An antibody Fv against the DUF3558 domain-containing protein of Nonomuraea

Target, the DUF3558 domain-containing protein from Nonomuraea (possibly one domain of it): MKGHIFSPIATITALLLLAACQEQTSPPVNTTPLPSVAAPPYICDYIPLGAVQLMTGIREPIVKGNFDLTVGKELDGKNYGTGGCWIYQPTGNKSKVLQISLSPAGSKQEVEWEISQGAKPLPEIIPGAIGHYSQDGSADNAQASAVLVHGLNEVIVDLIHGVKGRDNAADAAALMELIAPKLIPGATPTTEKTRD
Starting antibody Fv, heavy-chain then light-chain, each numbered sequentially from its first residue: VH: EVQLVESGGGLVQPGGSLRLSCAASGFDLDDDYIHWVRQAPGKGLEWVARIRPLSSSIRYADSVKGRFTISADTSKNTAYLQMNSLRAEDTAVYYCSRQPFFGGNFLEVWGQGTLVTVSS VL: DIQMTQSPSSLSASVGDRVTITCRASQDILIFLAWYQQKPGKAPKLLIYSAYILQSGVPSRFSGSRSGTDFTLTISSLQPEDFATYYCQQSDAGIWTFGQGTKVEIK

Modelled complex:
Amino acid sequence: MKGHIFSPIATITALLLLAACQEQTSPPVNTTPLPSVAAPPYICDYIPLGAVQLMTGIREPIVKGNFDLTVGKELDGKNYGTGGCWIYQPTGNKSKVLQISLSPAGSKQEVEWEISQGAKPLPEIIPGAIGHYSQDGSADNAQASAVLVHGLNEVIVDLIHGVKGRDNAADAAALMELIAPKLIPGATPTTEKTRD
Amino acid sequence: EVQLVESGGGLVQPGGSLRLSCAASGFDLDDDYIHWVRQAPGKGLEWVARIRPLSSSIRYADSVKGRFTISADTSKNTAYLQMNSLRAEDTAVYYCSRQPFFGGNFLEVWGQGTLVTVSS
Amino acid sequence: DIQMTQSPSSLSASVGDRVTITCRASQDILIFLAWYQQKPGKAPKLLIYSAYILQSGVPSRFSGSRSGTDFTLTISSLQPEDFATYYCQQSDAGIWTFGQGTKVEIK
């Protein structure tokens, strides 16, 4: 019998085996929202690792930097914090995926201008704070940012390489909500030595 | 090691166009802000434009709005200033400068400048 | 736009003199002011940012201060390398502006 033993059914069976091998591709994207409450463990002392893992898709990121919230200096009678946290892929080219900064660079006028240009306003995370967030570049780049200003303090969340299929703008805003109350000086730790 | 190098300056007639380049080395361009600042001969400094490549946030001085376009190519680690409809008052040395992501609102690193002359 | 009015436009001083340069903002800019030094044929160099903070590598004879919208750069004891033009620059608004400059000349 020619051809009928190697019928299209046998070819389809071989293709189904190839499709079964393709079932070993990555699982569906985890779209779980970031937690609403910060919880340990922390990276850079203030950034919830679990939130970073969700928004970047990286279980064990390379982390550099830290923050100084107890400088003891006053600029024009107000305390300020400084610092940053840089988060990298642990393998491959080890590219940077997320960075957070705290600096005495707050400009409410800049925030208002960015909102006038289409950035979304952040909720009032801290009384008197103003901020914005946005999806940056094309959606395929999974880029987003959030900026919050309170007094002299500016906190920036730059999500450089997020997870495609997640709401990356919401992730940036949610991370800001988790970290800004701790990064903006408002309470003195009772058990920690002041650094300055 | 952190360095900015401007290029593309030259002589151009009024109404003409030039494209300036600002090549960055020693840091990632998309991590920071890049500014253009100009200085007319014998005059002071005038801020022109800035870009934040990560967020595509762009600002211009009123004197150049609609005529100048700032852009960046992060794959080449280079920022650009496209200058159209040039006027004699655009004659200046053009500097690019880096505002770091970290540390606040100041121009930390400056290039050597490139001269643009707009003259008949 | 925020106007930055710098004074004096020029001054003459001797090595060892205390020099002050002032800059007034047309509106409140908090501490968002920087000072730059520029020598002829050279790019500007950052001296002070956030009104008060000395940039790394800048000599301690340079200092900055603020009273409301008035900002001051002080050189406590002028050195030969300090003869230059000095600019203030505000960074509180999204459009940054410079003062017109102060030329410090040898007497």
């Amino acid at each position: 019998m020619k051809g009928h033993i190697f019928s299209p059914i046998a070819t389809i069976t071989a293709l189904l085996l190839l499709a079964a091998c393709q079932e070993q591709t990555s699982p569906p994207v985890n779209t779980t929202p970031l937690p609403s409450v910060a919880a340990p463990p922390y990276i850079c002392d203030y950034i919830p690792l679990g939130a970073v893992q969700l928004m970047t898709g990286i279980r064990e990121p390379i982390v550099k930097g830290n923050f100084d919230l107890t400088v003891g200096k006053e600029l024009d009678g107000k305390n300020y914090g400084t610092g940053g946290c840089w988060i990298y892929q642990p393998t491959g080219n080890k590219s940077k995926v997320l960075q957070i900064s705290l600096s005495p660079a707050g400009s409410k006028q800049e925030v208002e201008w960015e909102i006038s240009q289409g950035a979304k306003p952040l909720p009032e995370i801290i009384p008197g704070a103003i901020g914005h967030y946005s999806q940056d570049g094309s959606a395929d780049n999974a880029q987003a940012s959030a900026v919050l200003v309170h007094g002299l303090n500016e906190v920036i969340v730059d999500l450089i390489h997020g997870v495609k299929g997640r709401d990356n703008a919401a992730d940036a805003a949610a991370l800001m909500e988790l970290i800004a109350p701790k990064l903006i000086p408002g309470a003195t730790p009772t058990t920690e030595k002041t650094r300055d | 090691e952190v360095q900015l190098v401007e290029s593309g300056g030259g002589l151009v007639q009024p109404g003409g166009s030039l494209r300036l380049s600002c090549a960055a080395s020693g840091f990632d361009l998309d991590d920071d802000y890049i500014h253009w600042v100009r200085q007319a001969p014998g005059k002071g400094l005038e801020w022109v434009a800035r870009i934040r490549p990560l967020s595509s946030s762009i600002r211009y001085a009123d004197s150049v709005k609609g005529r100048f376009t700032i852009s960046a190519d992060t794959s080449k680690n280079t920022a650009y200033l496209q200058m159209n409809s040039l006027r004699a008052e655009d004659t200046a040395v053009y500097y690019c400068s880096r505002q770091p992501f970290f540390g606040g609102n100041f121009l930390e690193v400056w290039g050597q400048g490139t001269l643009v002359t707009v003259s008949s | 736009d925020i106007q930055m009015t710098q004074s004096p436009s020029s001054l003459s001083a001797s090595v060892g003199d205390r020099v002050t340069i002032t800059c007034r903002a047309s509106q409140d800019i908090l501490i968002f002011l920087a000072w730059y030094q520029q020598k002829p044929g050279k790019a500007p160099k950052l001296l002070i940012y956030s009104a008060y903070i000395l940039q790394s590598g800048v000599p301690s004879r340079f200092s900055g201060s603020r009273s409301g919208t008035d900002f001051t750069l002080t050189i406590s004891s002028l050195q030969p390398e300090d003869f230059a033009t000095y600019y203030c620059q505000q960074s509180d608004a999204g459009i940054w502006t410079f003062g017109q400059g102060t030329k410090v000349e040898i007497k």

All structures and outcomes here are computed, not measured: each change is judged by how well a structure prediction model rates the resulting interface, and whether any of these designs really binds is unknown.

Round 1. Predict the consequence of heavy-chain p.Phe101Pro/p.Phe106Tyr/light-chain p.Tyr52Ala for target engagement. Prediction: probably much weaker engagement, so the starting design stays the baseline. Heavy-chain Phe101, in CDR-H3, packs against target Gln99, Ile100, Ser101, Ile156 and Asp158. Light-chain Tyr52, in CDR-L2, packs on target Leu75, while heavy-chain Phe106 has no steady contact. With the substitutions, the model no longer places the antibody confidently, so no new contacts can be read. Proline's rigidity may disturb the CDR-H3 loop, but the three changes are not separated.

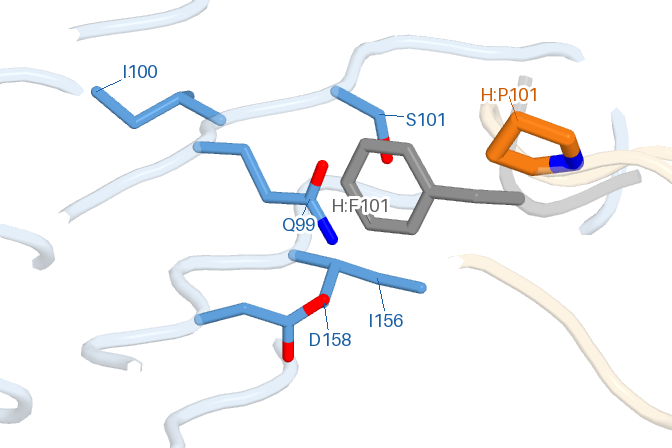
Close-up of heavy-chain p.Phe101Pro laid onto the earlier design's pose, with the old side chain gray, the new one orange, and target Gln99, Ile100, Ser101, Ile156 and Asp158 blue. Throughout, dashed lines are the polar contacts of just the one model drawn; the text follows the consensus of the predictions, so the two can differ.

Round 2. Claim: the heavy-chain p.Asp31Tyr/p.Gly103Ser/p.Gly104Ser variant and the baseline bind the target about equally. True or false? Prediction: false; the variant binds far worse, and the baseline is unchanged. Heavy-chain Asp31, in CDR-H1, forms a salt bridge with target Lys96. The two CDR-H3 glycines lie near target Ser103, and Gly104 also nears Ala105. The variant's placement is too uncertain to show what replaces these contacts. Tyrosine's bulk may suit position 31 poorly, though the added serines could matter as much.

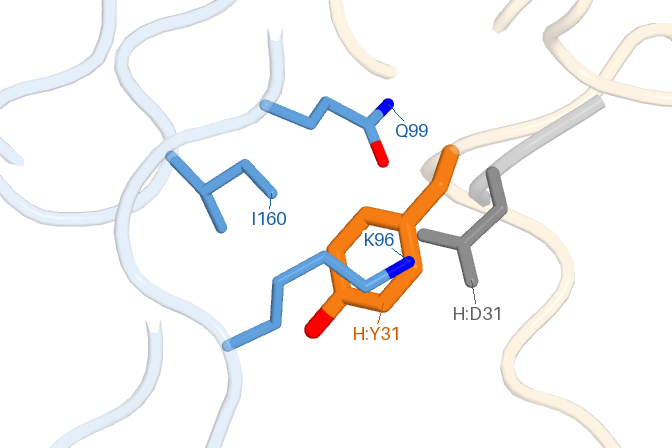
Close-up of heavy-chain p.Asp31Tyr with target Lys96, Gln99 and Ile160.

Round 3. Pick the right word for the heavy-chain p.Phe101Val/p.Asn105Arg/light-chain p.Ala93Asp variant's binding: stronger or weaker? Prediction: stronger, and all three substitutions enter the baseline. Heavy-chain Val101 gives up the broad packing of Phe101 for lighter contact with target Gln99, Ser101, Ser103, Ile156 and Asp158. Heavy-chain Arg105, like Asn105 before it, packs on target Ala105. Light-chain Asp93, in CDR-L3, stays near target Ser107 and Gln109 and now approaches Glu110. The neighboring light-chain Gly94 gains a backbone hydrogen bond to Glu110, which may help, but no single change can be credited.

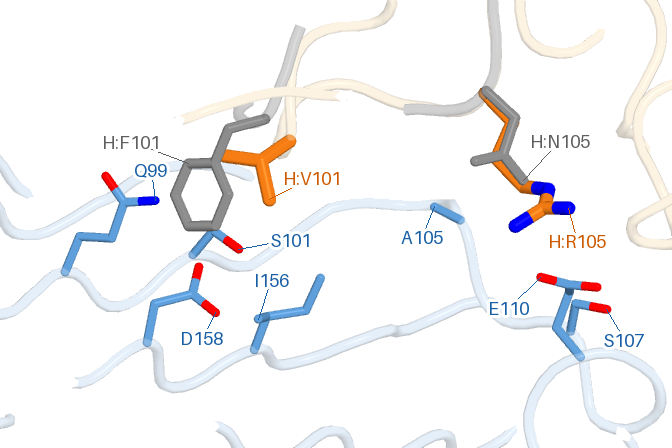
Close-up of heavy-chain p.Phe101Val/p.Asn105Arg with target Gln99, Ser101, Ala105, Ser107, Glu110, Ile156 and Asp158.

Round 4. Any binding penalty from heavy-chain p.Arg50Gly/p.Arg59Gly/light-chain p.Tyr52Phe? Prediction: yes, a large penalty, and the baseline is kept. Both arginines are in CDR-H2. Heavy-chain Arg50 forms salt bridges with target Glu110 and Glu114; heavy-chain Arg59 forms one with Glu110 and packs on Trp113. Light-chain Tyr52 now packs on target Asp76. The variant has no reliable placement. Glycine has no side chain to offer the acidic target residues, so lost charge pairing is the likely reason, although the tyrosine change is not isolated.

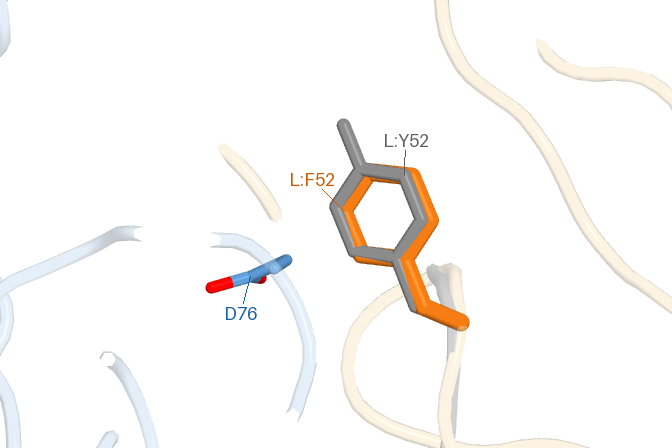
Close-up of light-chain p.Tyr52Phe laid onto the earlier design's pose, with target Asp76.

Round 5. Predict the consequence of heavy-chain p.Arg105Leu for target engagement. Prediction: probably much weaker engagement, so Arg105 stays in the baseline. This CDR-H3 substitution is made alone, so the loss belongs to it. Arginine and leucine both pack on target Ala105, and that contact therefore explains nothing. What leucine lacks is arginine's positive charge and hydrogen-bonding ability, a plausible reason for the drop.

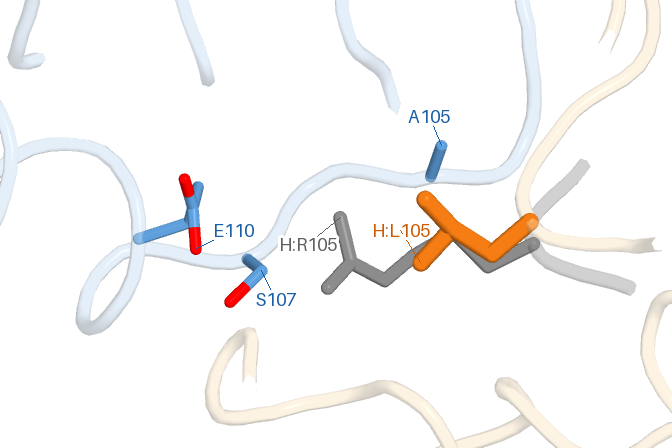
Close-up of heavy-chain p.Arg105Leu with target Ala105, Ser107 and Glu110.

Round 6. Claim: the heavy-chain p.Asp30Leu variant and the baseline bind the target about equally. True or false? Prediction: false; the variant binds better, and Leu30 joins the baseline. Heavy-chain Asp30, in CDR-H1, has no steady target contact, whereas Leu30 packs on target Gln143. As the only substitution, it earns the gain. An idle charged side chain gives way to one that makes contact, which probably accounts for the improvement.

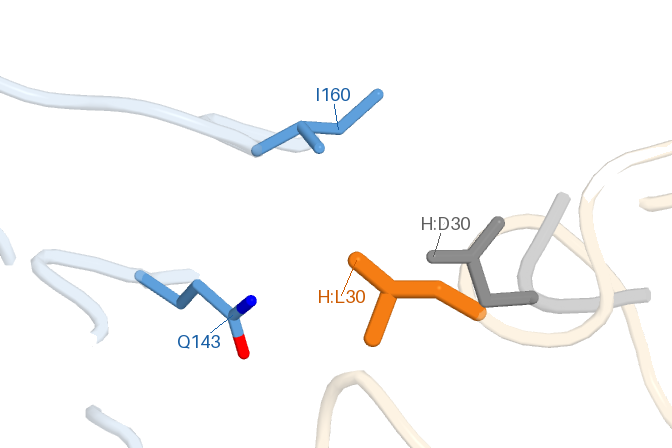
Close-up of heavy-chain p.Asp30Leu with target Gln143 and Ile160.

Round 7. Pick the right word for the heavy-chain p.Leu30Asp/p.Arg105Thr variant's binding: stronger or weaker? Prediction: weaker, by a large margin, and the baseline keeps Leu30 and Arg105. Restoring heavy-chain Asp30 removes the packing on target Gln143. Heavy-chain Arg105 packs on target Ala105 and its side chain hydrogen-bonds to the backbone of Ala105 and Gly106; Thr105 retains only the packing. Rounds 5 and 6 suggest that both changes contribute, with threonine, like leucine, lacking arginine's charge.

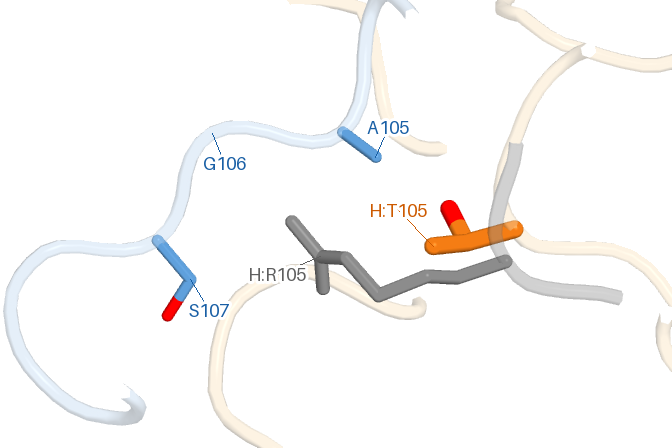
Close-up of heavy-chain p.Arg105Thr with target Ala105, Gly106 and Ser107.

Round 8. Any binding penalty from heavy-chain p.Ser55Gly? Prediction: none, and no bonus either; the baseline keeps Ser55. This CDR-H2 serine only grazes target Ser134 and Ser145. Gly55 makes a backbone hydrogen bond to target Asp136, and neighboring heavy-chain Leu54 gains packing on the same residue. These additions bring no predicted benefit, and the contacts do not show why.

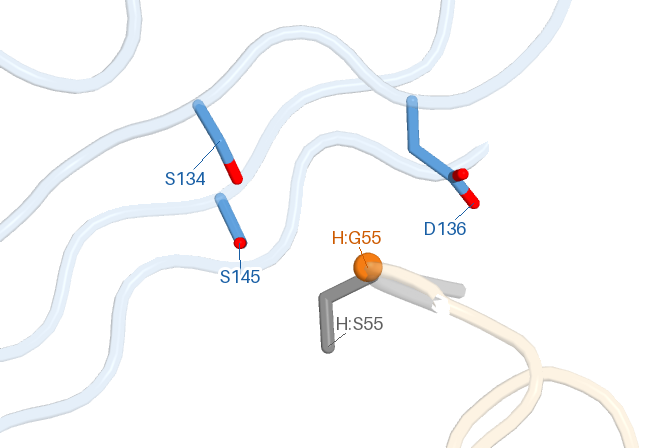
Close-up of heavy-chain p.Ser55Gly with target Ser134, Asp136 and Ser145.

Round 9. Predict the consequence of heavy-chain p.Asp31Thr/light-chain p.Asp92Ala for target engagement. Prediction: probably stronger engagement, and both substitutions enter the baseline. Heavy-chain Asp31 gives up its salt bridge with target Lys96; Thr31 instead hydrogen-bonds to Gln99 and packs on Gln99, Asp158 and Ile160. Light-chain Asp92, in CDR-L3, loses a backbone hydrogen bond to target Ser107 and a salt bridge with Arg195, leaving Ala92 merely close to Ser107. Threonine, small and both polar and partly greasy, may suit its mixed surroundings, but the two changes are not separated.

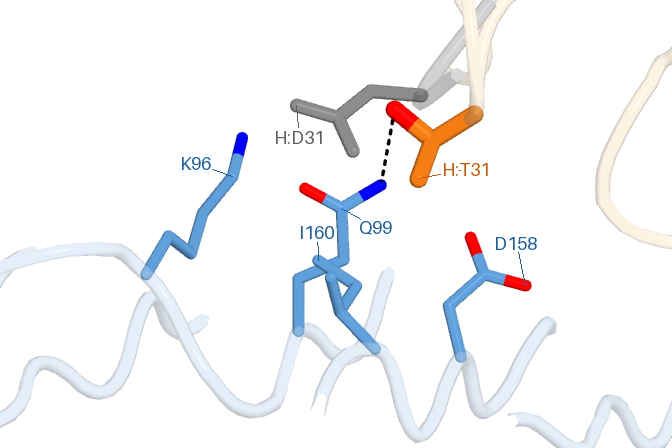
Close-up of heavy-chain p.Asp31Thr with target Lys96, Gln99, Asp158 and Ile160.

Round 10. Claim: the heavy-chain p.Val101Thr/p.Arg105Tyr/light-chain p.Ser50Thr variant and the baseline bind the target about equally. True or false? Prediction: false; the variant binds worse, and the baseline stands. Heavy-chain Thr101 keeps Val101's packing on target Ile156 and adds a hydrogen bond to Gln99. Heavy-chain Tyr105 still packs on Ala105 and gains packing and a hydrogen bond with Glu154. Light-chain Thr50, in CDR-L2, packs on Pro104, which Ser50 only approaches. Despite these gains, the loss of Arg105's positive charge may be costly, as in round 5; the combination leaves this unproven.

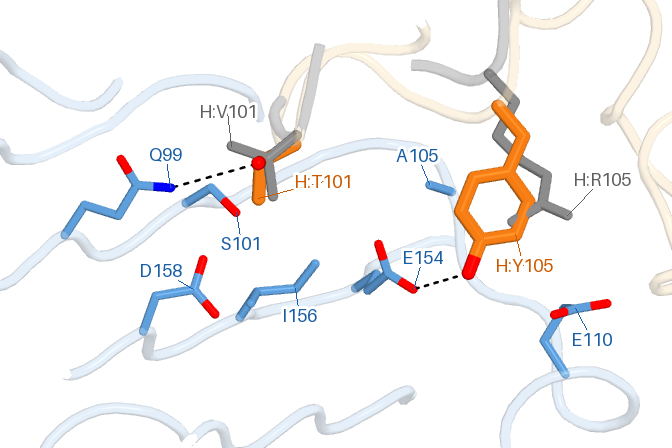
Close-up of heavy-chain p.Val101Thr/p.Arg105Tyr with target Gln99, Ser101, Ala105, Glu110, Glu154, Ile156 and Asp158.

Round 11. Pick the right word for the heavy-chain p.Thr31Tyr/p.Ser55Asn variant's binding: stronger or weaker? Prediction: weaker, so the baseline is unchanged. Heavy-chain Tyr31 packs on target Lys96 and Ile160 but loses Thr31's hydrogen bond to Gln99 and its packing on Gln99 and Asp158. Heavy-chain Asn55 packs on Asp136, and heavy-chain Phe102 newly packs on Gln99. Tyrosine may be too large to keep threonine's contacts, though Asn55 could share the blame.

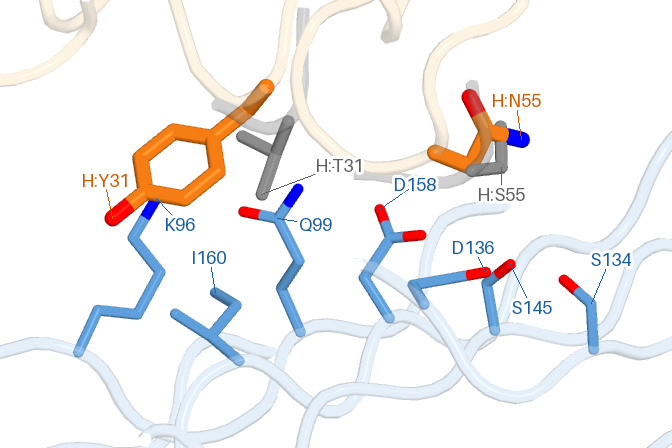
Close-up of heavy-chain p.Thr31Tyr/p.Ser55Asn with target Lys96, Gln99, Ser134, Asp136, Ser145, Asp158 and Ile160.

Round 12. Any binding penalty from heavy-chain p.Ser57Arg/p.Arg59Asn/light-chain p.Tyr52Trp? Prediction: yes, a penalty, and the baseline holds. In CDR-H2, heavy-chain Ser57 trades a hydrogen bond to target Glu114 for Arg57's salt bridges with Glu110 and Glu114 and packing on Glu114 and His132. Heavy-chain Asn59 loses Arg59's salt bridge with Glu110 and its packing on Trp113. Light-chain Trp52 packs on Leu75 and Asp76. Elsewhere, heavy-chain Arg105 gains a salt bridge with Glu110, while light-chain Gly94 loses its backbone hydrogen bond there. Positive charge at 57 apparently does not make up for its loss at 59, but the changes are not isolated.

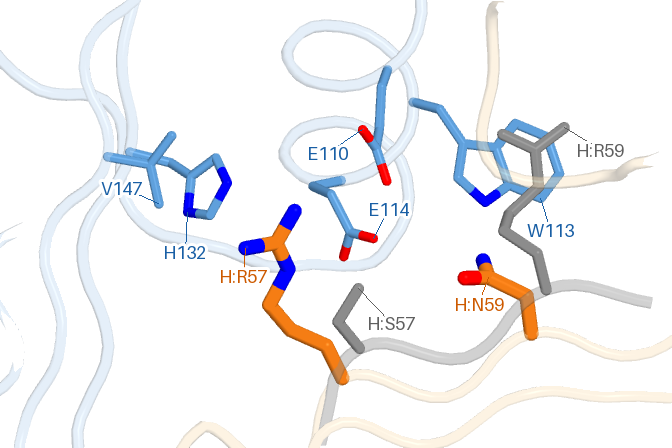
Close-up of heavy-chain p.Ser57Arg/p.Arg59Asn with target Glu110, Trp113, Glu114, His132 and Val147.

Round 13. Predict the consequence of light-chain p.Ser50Tyr/p.Asp93Pro for target engagement. Prediction: probably much weaker engagement, and the baseline remains. Light-chain Tyr50 does no more than Ser50, staying near target Pro104. Light-chain Pro93 packs on Ser107 but leaves the neighborhood of Gln109 and Glu110. Farther away, heavy-chain Thr31 loses its hydrogen bond to Gln99 and heavy-chain Arg50 its salt bridge with Glu114, although light-chain Arg66 gains one with Asp76. Proline's rigidity may disturb CDR-L3, but tyrosine is not excluded as a cause.

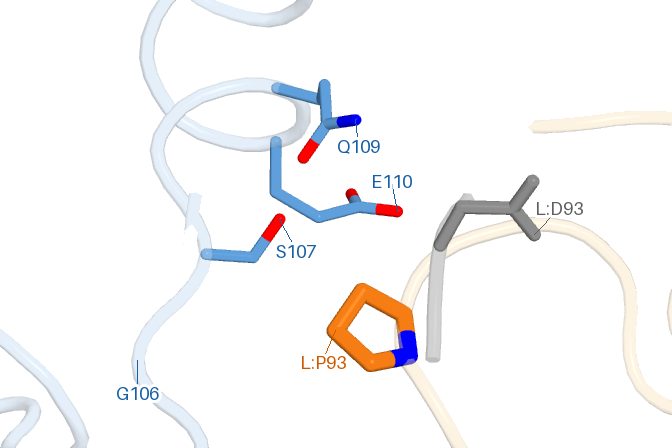
Close-up of light-chain p.Asp93Pro with target Gly106, Ser107, Gln109 and Glu110.

Round 14. Claim: the heavy-chain p.Ser55Lys/light-chain p.Ile53Val variant and the baseline bind the target about equally. True or false? Prediction: true, about equally, and neither substitution is carried forward. Heavy-chain Lys55 hydrogen-bonds to target His132 and packs on Ser145, where Ser55 makes only light contacts. In CDR-L2, light-chain Val53, smaller than Ile53, loses firm packing on Leu75. A small gain and a small loss may cancel, or neither may matter much.

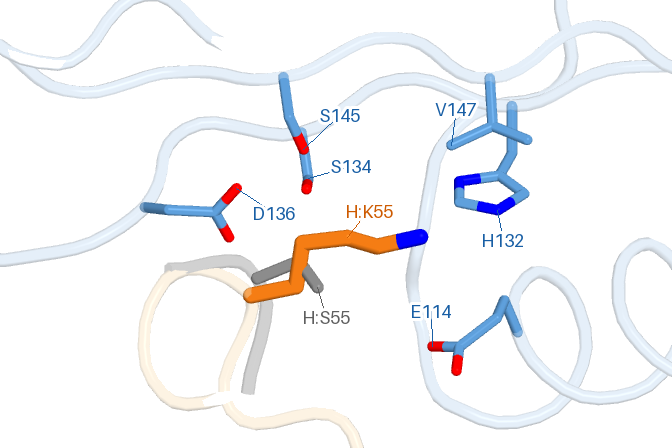
Close-up of heavy-chain p.Ser55Lys with target Glu114, His132, Ser134, Asp136, Ser145 and Val147.

Round 15. Pick the right word for the heavy-chain p.Gly103Arg/light-chain p.Phe32Leu/p.Tyr52Ser variant's binding: stronger or weaker? Prediction: neither; about equal, and the baseline is retained. Heavy-chain Arg103 loses Gly103's backbone hydrogen bond to target Ser103. In CDR-L1, light-chain Leu32 only brushes Pro104, Ala105 and Gly106, where Phe32 packs on Pro104, Ala105 and Leu152. Light-chain Ser52 loses a slight contact with Asp76. Heavy-chain Val101 also loses its packing on Ile156, but heavy-chain Arg105 gains a salt bridge with Glu110, which may offset these losses.

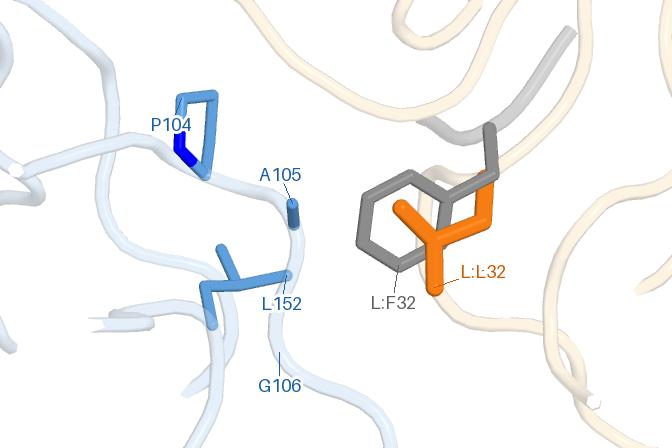
Close-up of light-chain p.Phe32Leu with target Pro104, Ala105, Gly106 and Leu152.

The overall best is the round 9 design, predicted to bind far better than the start. It carries heavy-chain p.Asp30Leu/p.Asp31Thr/p.Phe101Val/p.Asn105Arg and light-chain p.Asp92Ala/p.Ala93Asp.

Final antibody Fv, heavy-chain then light-chain: VH: EVQLVESGGGLVQPGGSLRLSCAASGFDLLTDYIHWVRQAPGKGLEWVARIRPLSSSIRYADSVKGRFTISADTSKNTAYLQMNSLRAEDTAVYYCSRQPVFGGRFLEVWGQGTLVTVSS VL: DIQMTQSPSSLSASVGDRVTITCRASQDILIFLAWYQQKPGKAPKLLIYSAYILQSGVPSRFSGSRSGTDFTLTISSLQPEDFATYYCQQSADGIWTFGQGTKVEIK

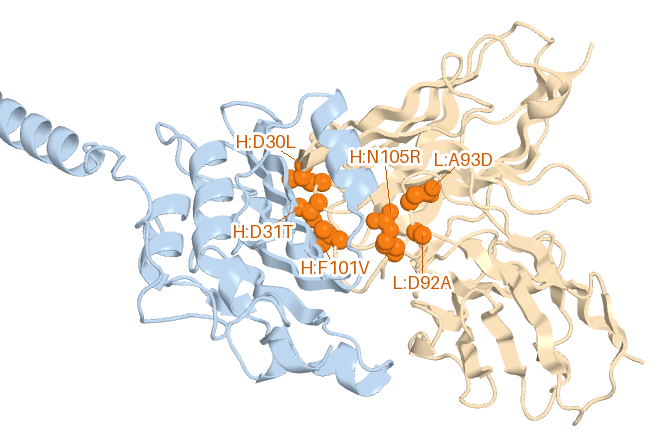
The whole final complex, with the target pale blue, the antibody pale orange, and the side chains that differ from the start shown as orange spheres.

What does this target want from a binder? The predictions favor positive charge facing its acidic helix: heavy-chain Arg50 and Arg59 pair with target Glu110 and Glu114, and replacing them, always in combination, goes badly. Heavy-chain position 105 favors arginine; leucine alone is much worse, and threonine and tyrosine fail in company. Position 30 favors leucine over aspartate. Position 31 seems to favor small, polar threonine, with tyrosine in both losing combinations. Valine is accepted at 101, though its own contribution is unknown. Heavy-chain Arg52, never varied, pairs with target Asp158. Heavy-chain position 55 looks tolerant, since glycine alone changes little. The predictions advise caution with proline at heavy-chain 101 or light-chain 93, and against counting contacts as proof of improvement: several variants gain them and still fare no better.